Substitutions in a minibinder against an LprI-like domain protein

An asparagine on one helix of the target, a lysozyme inhibitor LprI-like N-terminal domain-containing protein, offers hydrogen bonds through both its side chain and its backbone. Around it lie a cysteine-bearing loop and a polar helical surface, which together form the site for a 66-residue minibinder. All structures and outcomes given here come from a computational model and, though plausible, have not been checked by experiment.

Target sequence: MKSMAWLILATLAFGAHAADEEGSSPCDNAETEQQNYDCAVDNRKTAERELSASFDDLLSQVGDKYKGEPAKLNELKKRLTDAENLWKQLRDADCKVETFDQKPGKAFDTAQNNCIAQRSDDRSEYLQSLGLQDGEAEPE

Starting binder sequence: GLSESQLYALKRLAKKYVKKYGSVTPEEFEELYQFFIEEAEKMPSEPIEAYVEAYVKRMLEEKRAQ

In silico complex, binder last:
Amino acid sequence: MKSMAWLILATLAFGAHAADEEGSSPCDNAETEQQNYDCAVDNRKTAERELSASFDDLLSQVGDKYKGEPAKLNELKKRLTDAENLWKQLRDADCKVETFDQKPGKAFDTAQNNCIAQRSDDRSEYLQSLGLQDGEAEPE
Amino acid sequence: GLSESQLYALKRLAKKYVKKYGSVTPEEFEELYQFFIEEAEKMPSEPIEAYVEAYVKRMLEEKRAQ
């Protein structure tokens, strides 16, 4: 029982190293098909983590802007959340289109992960640009 | 050579460190990235992110000196 709890805590520590951009990564060597796949998985995880952070930052900026207007705040948060969920569905569908000619198996999974990573990074840039346009003025 | 996944990882890291240490036009970024890919195929076995950060810093410093 004690060792199971310890293992759970050890798995939670993984993300901190990847987020700090220190040490080795699966992309350091990608000579084999497996290593190329592992690098693609890391590309996707990193991009999706950045996307989630960009979305949370946008929600925080919206919260600051509409602090005294809770009905407006709640409606805009709902619209942003609904749009993000729809966009993720579109992203996944578009990546299936992009990889149509990939053979099933590891090559297909590699291409899917890299497509998701690229589109997620593009979305992060868009979400960040929304914050800049709305949040550039300093509040009083 | 570099794999497809490594090429994307390098591009992502290059964009990250260009933003961190400077700014370039999209055309300047593509030029920097093409030179970077050519050098990266000769890259020693060191962590890819540390190599990219050092490369981008050097390239931006060289541009400023010109």

The starting binder meets the target mainly through its first helix. Binder S3 and S5 engage the asparagine, target N36, while binder Y8 and R12 reach target D121. Binder Q6, A9 and I48 face the target loop around C27. Each mutant is made from the running best, initially this design, and compared with it.

The first mutant combines S5Y and R12L in helix 1. Binder S5 hydrogen-bonds to target N36, N43 and N114 and sits against C39 and A40, while binder R12 rests on target T46 and forms a salt bridge with D121. The mutant is predicted to bind far worse. The model cannot place it reliably. Crowding at position 5 and the loss of charge at position 12 are both plausible causes.

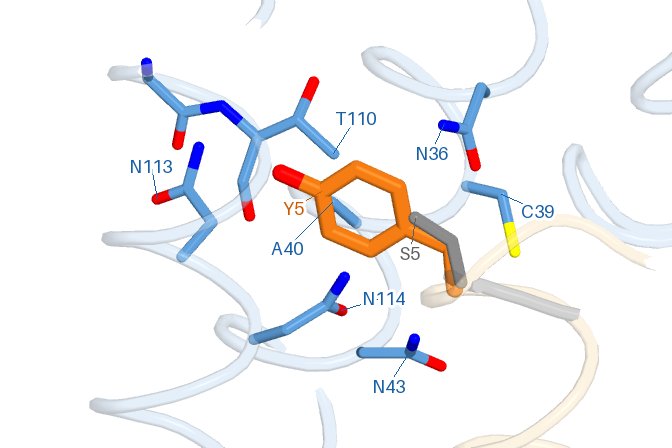
S5Y laid onto the earlier pose near target N36, C39 and N114, with the old side chain gray, the new one orange and target residues blue. These views use one predicted model apiece and draw its polar contacts as dashes; the text counts only contacts that most of the models share.

Q6D and R12Y replace the glutamine that hydrogen-bonds to the target C27 backbone and touches A30, and the arginine paired with target D121. Predicted binding is much weaker, and no dependable arrangement emerges. Aspartate cannot donate a side-chain hydrogen bond as glutamine can, and tyrosine cannot form a salt bridge, so either may be responsible.

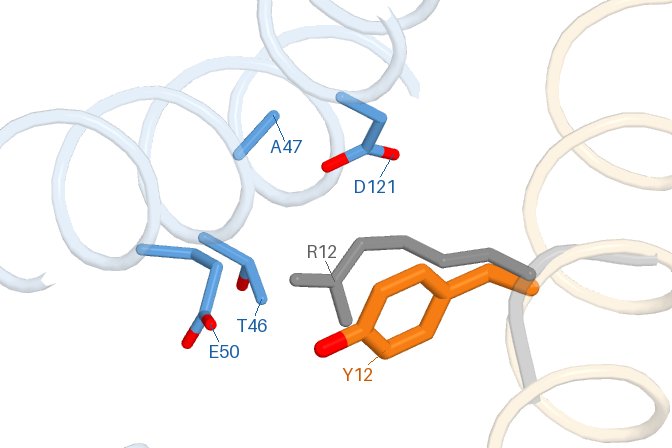
R12Y laid onto the earlier pose, beside target T46, A47, E50 and D121.

Q6M changes the same glutamine, together with P47K at a binder loop proline that only grazes target G23 and D28. The pair is predicted to destabilize the complex greatly. Its placement is uncertain. Methionine lacks the hydrogen-bonding amide, and removing proline may loosen the loop before helix 3, but these effects cannot be separated.

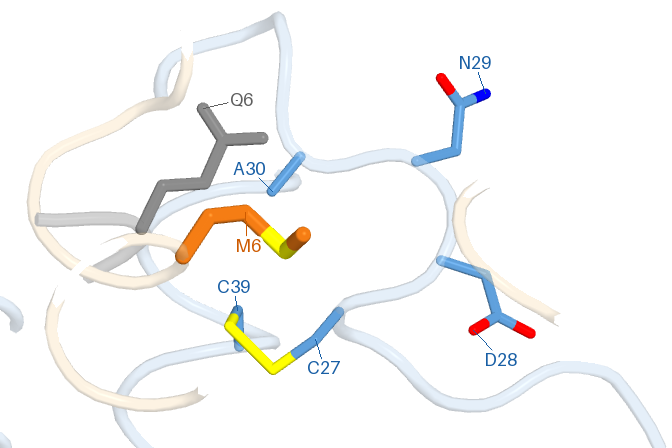
Q6M beside target C27, D28, N29 and A30.

I48V shortens a helix 3 residue that lies against target C27 and hydrogen-bonds through its backbone to target D28. Predicted binding is essentially unchanged, and the substitution is not kept. The binder shifts and the valine has no consistent partner, but binder R12 gains a hydrogen bond to target T46, and binder E28 and M59 meet target W6. These gains may offset the losses.

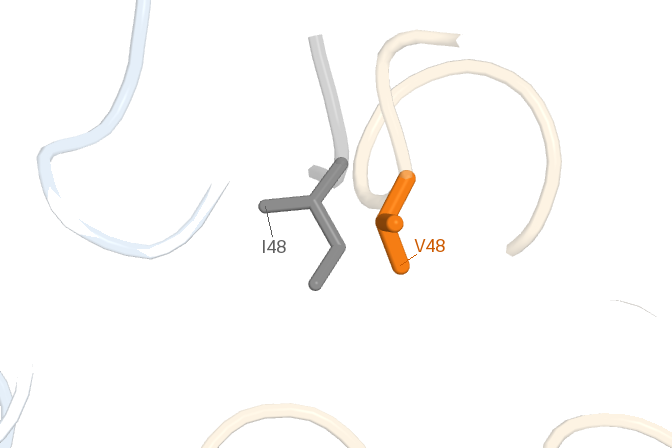
I48V with the old binder laid onto the new pose and no target residue near enough to draw.

Q6I and A9F alter two helix 1 residues that face target C27, the glutamine through a hydrogen bond and the alanine through packing. This mutant is a poorer predicted binder. The isoleucine still touches target A30 and the phenylalanine lies on C27, but the glutamine's hydrogen bond is gone, as is the one from the binder S5 backbone to target N36. Binder I48 moves its packing from target C27 to D28. The lost hydrogen bonds may outweigh anything the ring adds.

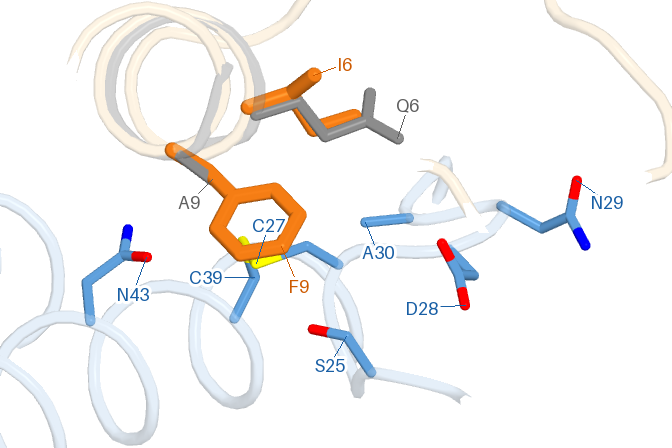
Q6I and A9F near target S25, C27 and A30.

A9Y alone puts a phenol ring on the small side chain that touches target C27. It is predicted to boost binding, and this mutant becomes the running best. In a shifted pose, the tyrosine covers both S25 and C27 of the target, although binder I48 leaves C27. The larger side chain probably fills space along the loop that alanine leaves open.

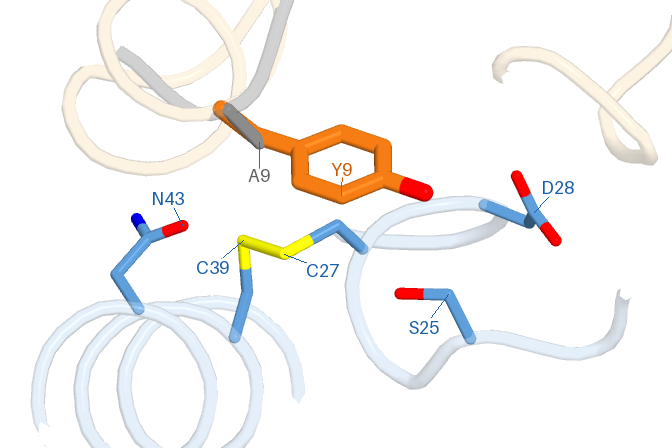
A9Y among target S25, C27, D28, C39 and N43.

With Y9 in place, Y8Q and R12G are made together. Binder Y8 lies against target N43, A117 and Q118 and hydrogen-bonds to D121. Binder R12 now runs along target N43, T46 and A47 and pairs with both E50 and D121. The mutant is predicted to bind far worse, and the model finds no convincing position for it. The likely cause is that both partners of target D121 are replaced at once, and glycine may also weaken the helix.

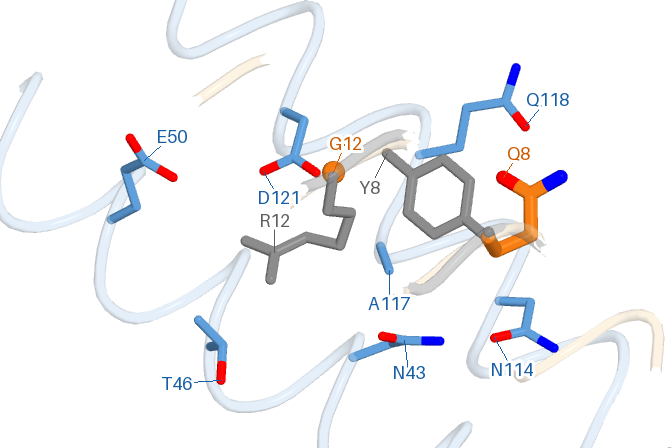
Y8Q and R12G laid onto the earlier pose, near target N43, E50, Q118 and D121.

S5L replaces the serine bonded to target N36, N43 and N114, while S45R changes a binder loop residue with no regular contact. Together they are predicted to diminish binding sharply. The leucine touches target N36, A40, T110 and N114 but makes none of the serine's hydrogen bonds, and the binder moves so that its S3 loses target N36. A new salt bridge from binder R45 to target E31 apparently cannot make up for this.

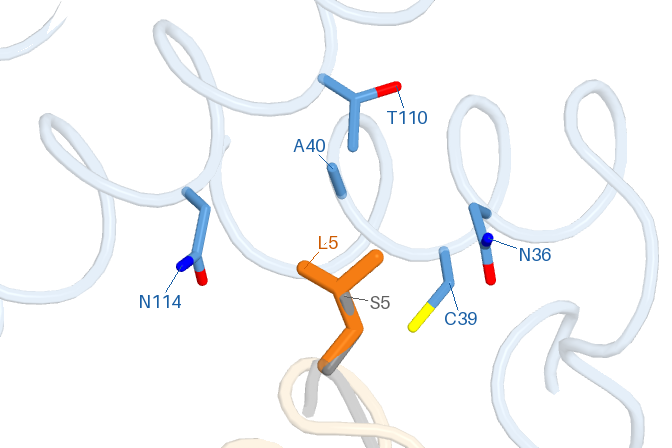
S5L near target N36, A40, T110 and N114, with the old binder laid onto the new pose.

E4N, at a helix 1 glutamate that brushes target N36, A111 and N114, is paired with Q6I at the glutamine bonded to target C27. Predicted binding is much weaker. The new asparagine only skims target N114, and the isoleucine again touches A30 without a hydrogen bond. As the pose changes, binder S3 and S5 lose part of their hold on target N36. Both mutants containing Q6I thus disturb S5, which suggests, without isolating the cause, that position 6 helps seat its neighbor.

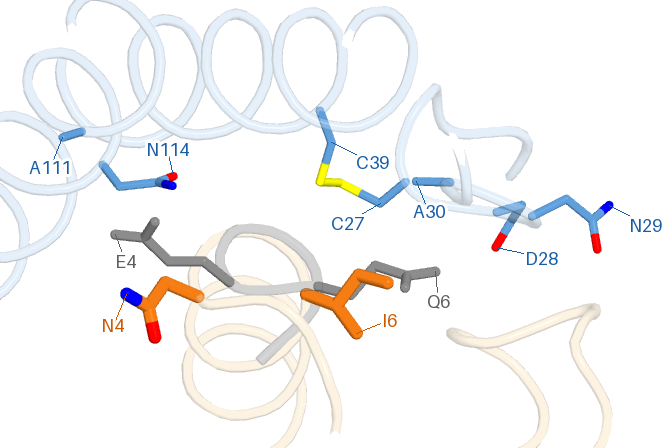
Q6I and E4N with target C27, A30, A111 and N114.

S3D places a charge just before helix 1, where the binder's serine touches and hydrogen-bonds to target N36. It is predicted to destabilize the complex severely. The aspartate keeps both interactions in a shifted pose, so the contacts do not explain the result.

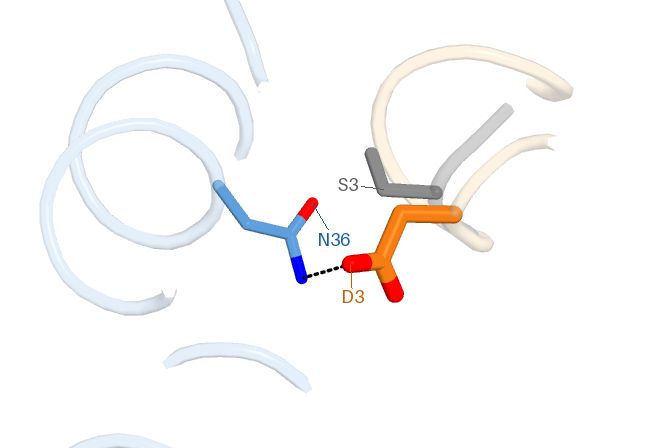
S3D beside target N36, with the old binder laid onto the new pose.

I48T puts a polar side chain on the residue whose backbone bonds to target D28. The mutant is a far poorer predicted binder. The pose moves, leaving the threonine in only faint contact with target A18 and D28. Valine also gives up the backbone bond, without penalty in the starting design, so the difference may lie in threonine's polarity or in the presence of binder Y9.

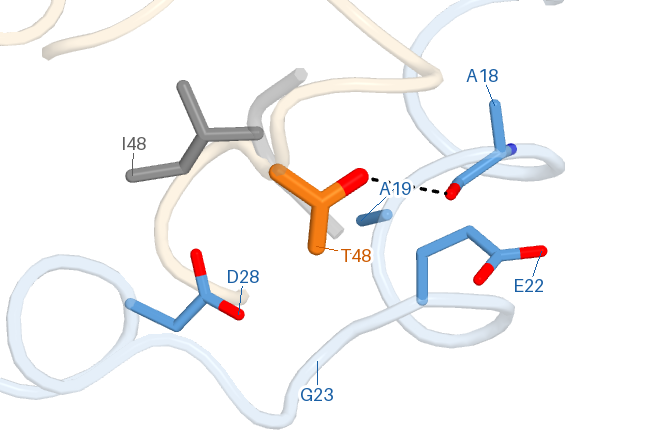
I48T near target A18 and D28, with the old binder laid onto the new pose.

Y9H and R12H replace the tyrosine on target S25 and C27 and the arginine paired with target E50 and D121. This mutant is predicted to bind much worse. Binder H9 retains only C27, binder H12 makes hydrogen bonds in place of the salt bridges, and the displaced binder loses the bond from its I48 to target D28. Histidine, smaller than either residue and mostly uncharged, probably fills both roles incompletely.

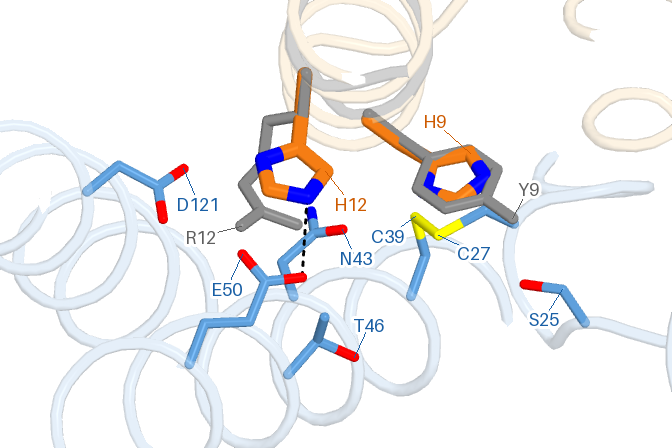
R12H and Y9H near target S25, C27, E50 and D121, with the old binder laid onto the new pose.

E4Y and Y9Q exchange the glutamate at the edge of target N36 and N114 and the tyrosine covering target S25 and C27. They are predicted to diminish binding greatly. No trustworthy pose results. Losing the ring at position 9 would fit the effect of A9Y, though added bulk at position 4 could also contribute.

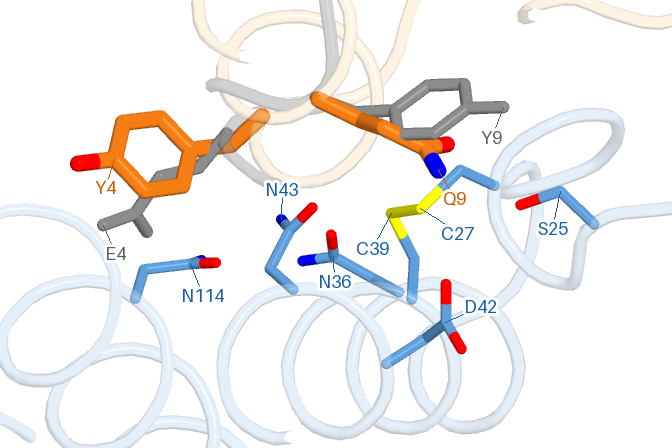
Y9Q and E4Y laid onto the earlier pose, near target S25, C27, N36 and N114.

Q6W alone replaces the glutamine that bonds to the target C27 backbone and touches A30. Predicted binding is weaker. The tryptophan rests on C27 in an altered pose but keeps neither original interaction. As the other substitutions here also suggest, nonpolar contact seems an inadequate replacement for glutamine's hydrogen bond.

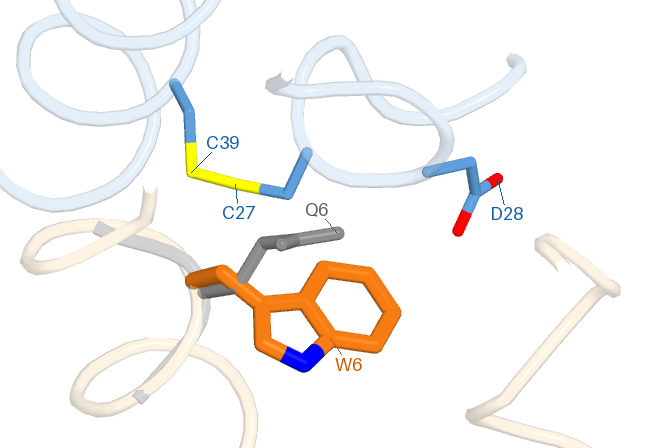
Q6W near target C27, D28 and C39, with the old binder laid onto the new pose.

S5Y is now made on its own, at the serine nestled among target N36, C39, A40, N43 and N114. It is predicted to bind far worse. The tyrosine contacts target N36, C39, T110 and N114, but of the hydrogen bonds only that from its backbone to N43 survives. The binder shifts, and its S3 and Y8 lose their packing against target N36 and N43, respectively. This pocket appears to need a small polar side chain, consistent with the mutant containing S5L.

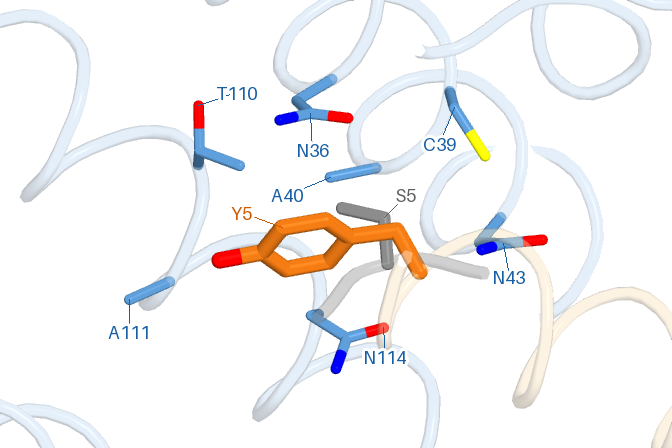
S5Y among target N36, C39, N43, T110 and N114.

F36L in helix 2 and S45G in the following loop change two binder residues with no lasting target contact. The pair is predicted to stabilize the complex and is carried forward in the running best. The pose adjusts, with the leucine still making no steady contact and the glycine just brushing target D28 and N29. These contacts do not account for the gain, which might reflect altered packing within the binder or a more accommodating loop.

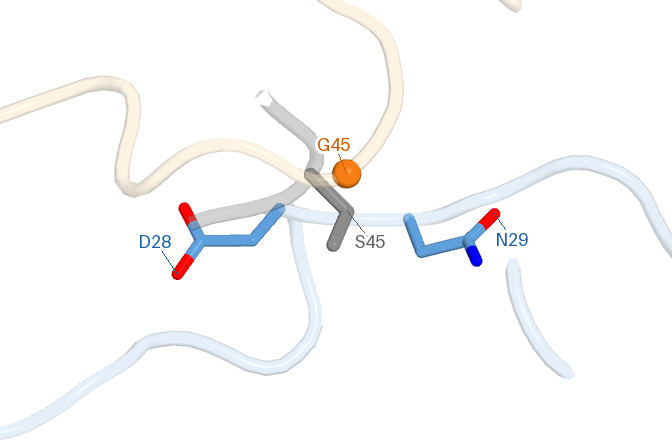
S45G near target D28 and N29, with the old binder laid onto the new pose.

Y51F removes the hydroxyl from a helix 3 residue that has no consistent target partner. Predicted binding is about the same, and the running best is retained. The phenylalanine meets target L9 and A13 in a shifted pose, but this nonpolar contact brings no evident advantage.

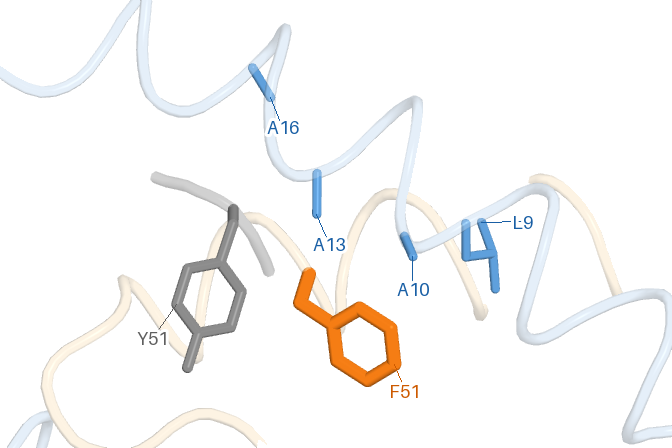
Y51F near target L9, A10, A13 and A16.

The best design overall carries A9Y, F36L and S45G. It is predicted to bind far better than the starting design, and its interface is modelled with confidence.

Final binder sequence: GLSESQLYYLKRLAKKYVKKYGSVTPEEFEELYQFLIEEAEKMPGEPIEAYVEAYVKRMLEEKRAQ

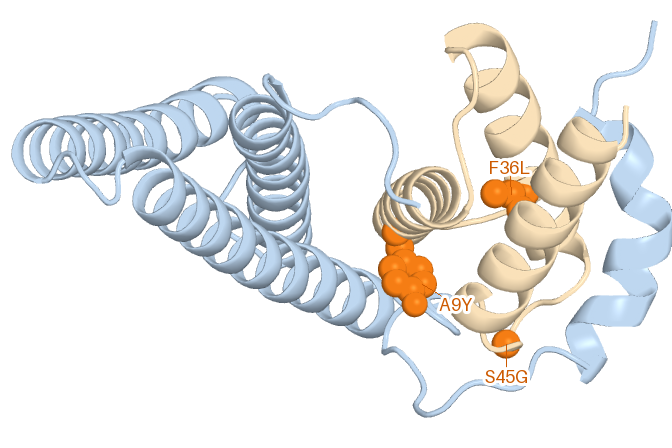
The whole final complex, with the target pale blue, the binder pale orange and the side chains that differ from the start shown as orange spheres.

The predictions favor a binder whose first helix carries the interface. Small, neutral hydrogen-bonding side chains suit positions 3 and 5, where serines hold target N36 and binder S5 also reaches target N43 and N114. Along the target loop, the preferred residues are glutamine at position 6, bonded to the C27 backbone, and tyrosine at position 9, lying over C27. Tyrosine at position 8 and arginine at position 12 combine packing with bonds to target D121, although the evidence for these two comes only from double mutants. At the margins of the final interface, binder K15 and K19 engage target E125 and Q128, and binder E31 and R58 touch target S3 and L12, all untested by substitution.

Outside that helix, the predictions favor a nonpolar residue at binder position 48, beside target D28, and leucine at 36 with glycine at 45, taken as a pair. They disfavor bulk at position 5, aspartate at 3, threonine at 48 and loss of the amide at 6, as well as every tested combination that removes the tyrosine at 8 or 9 or the arginine at 12.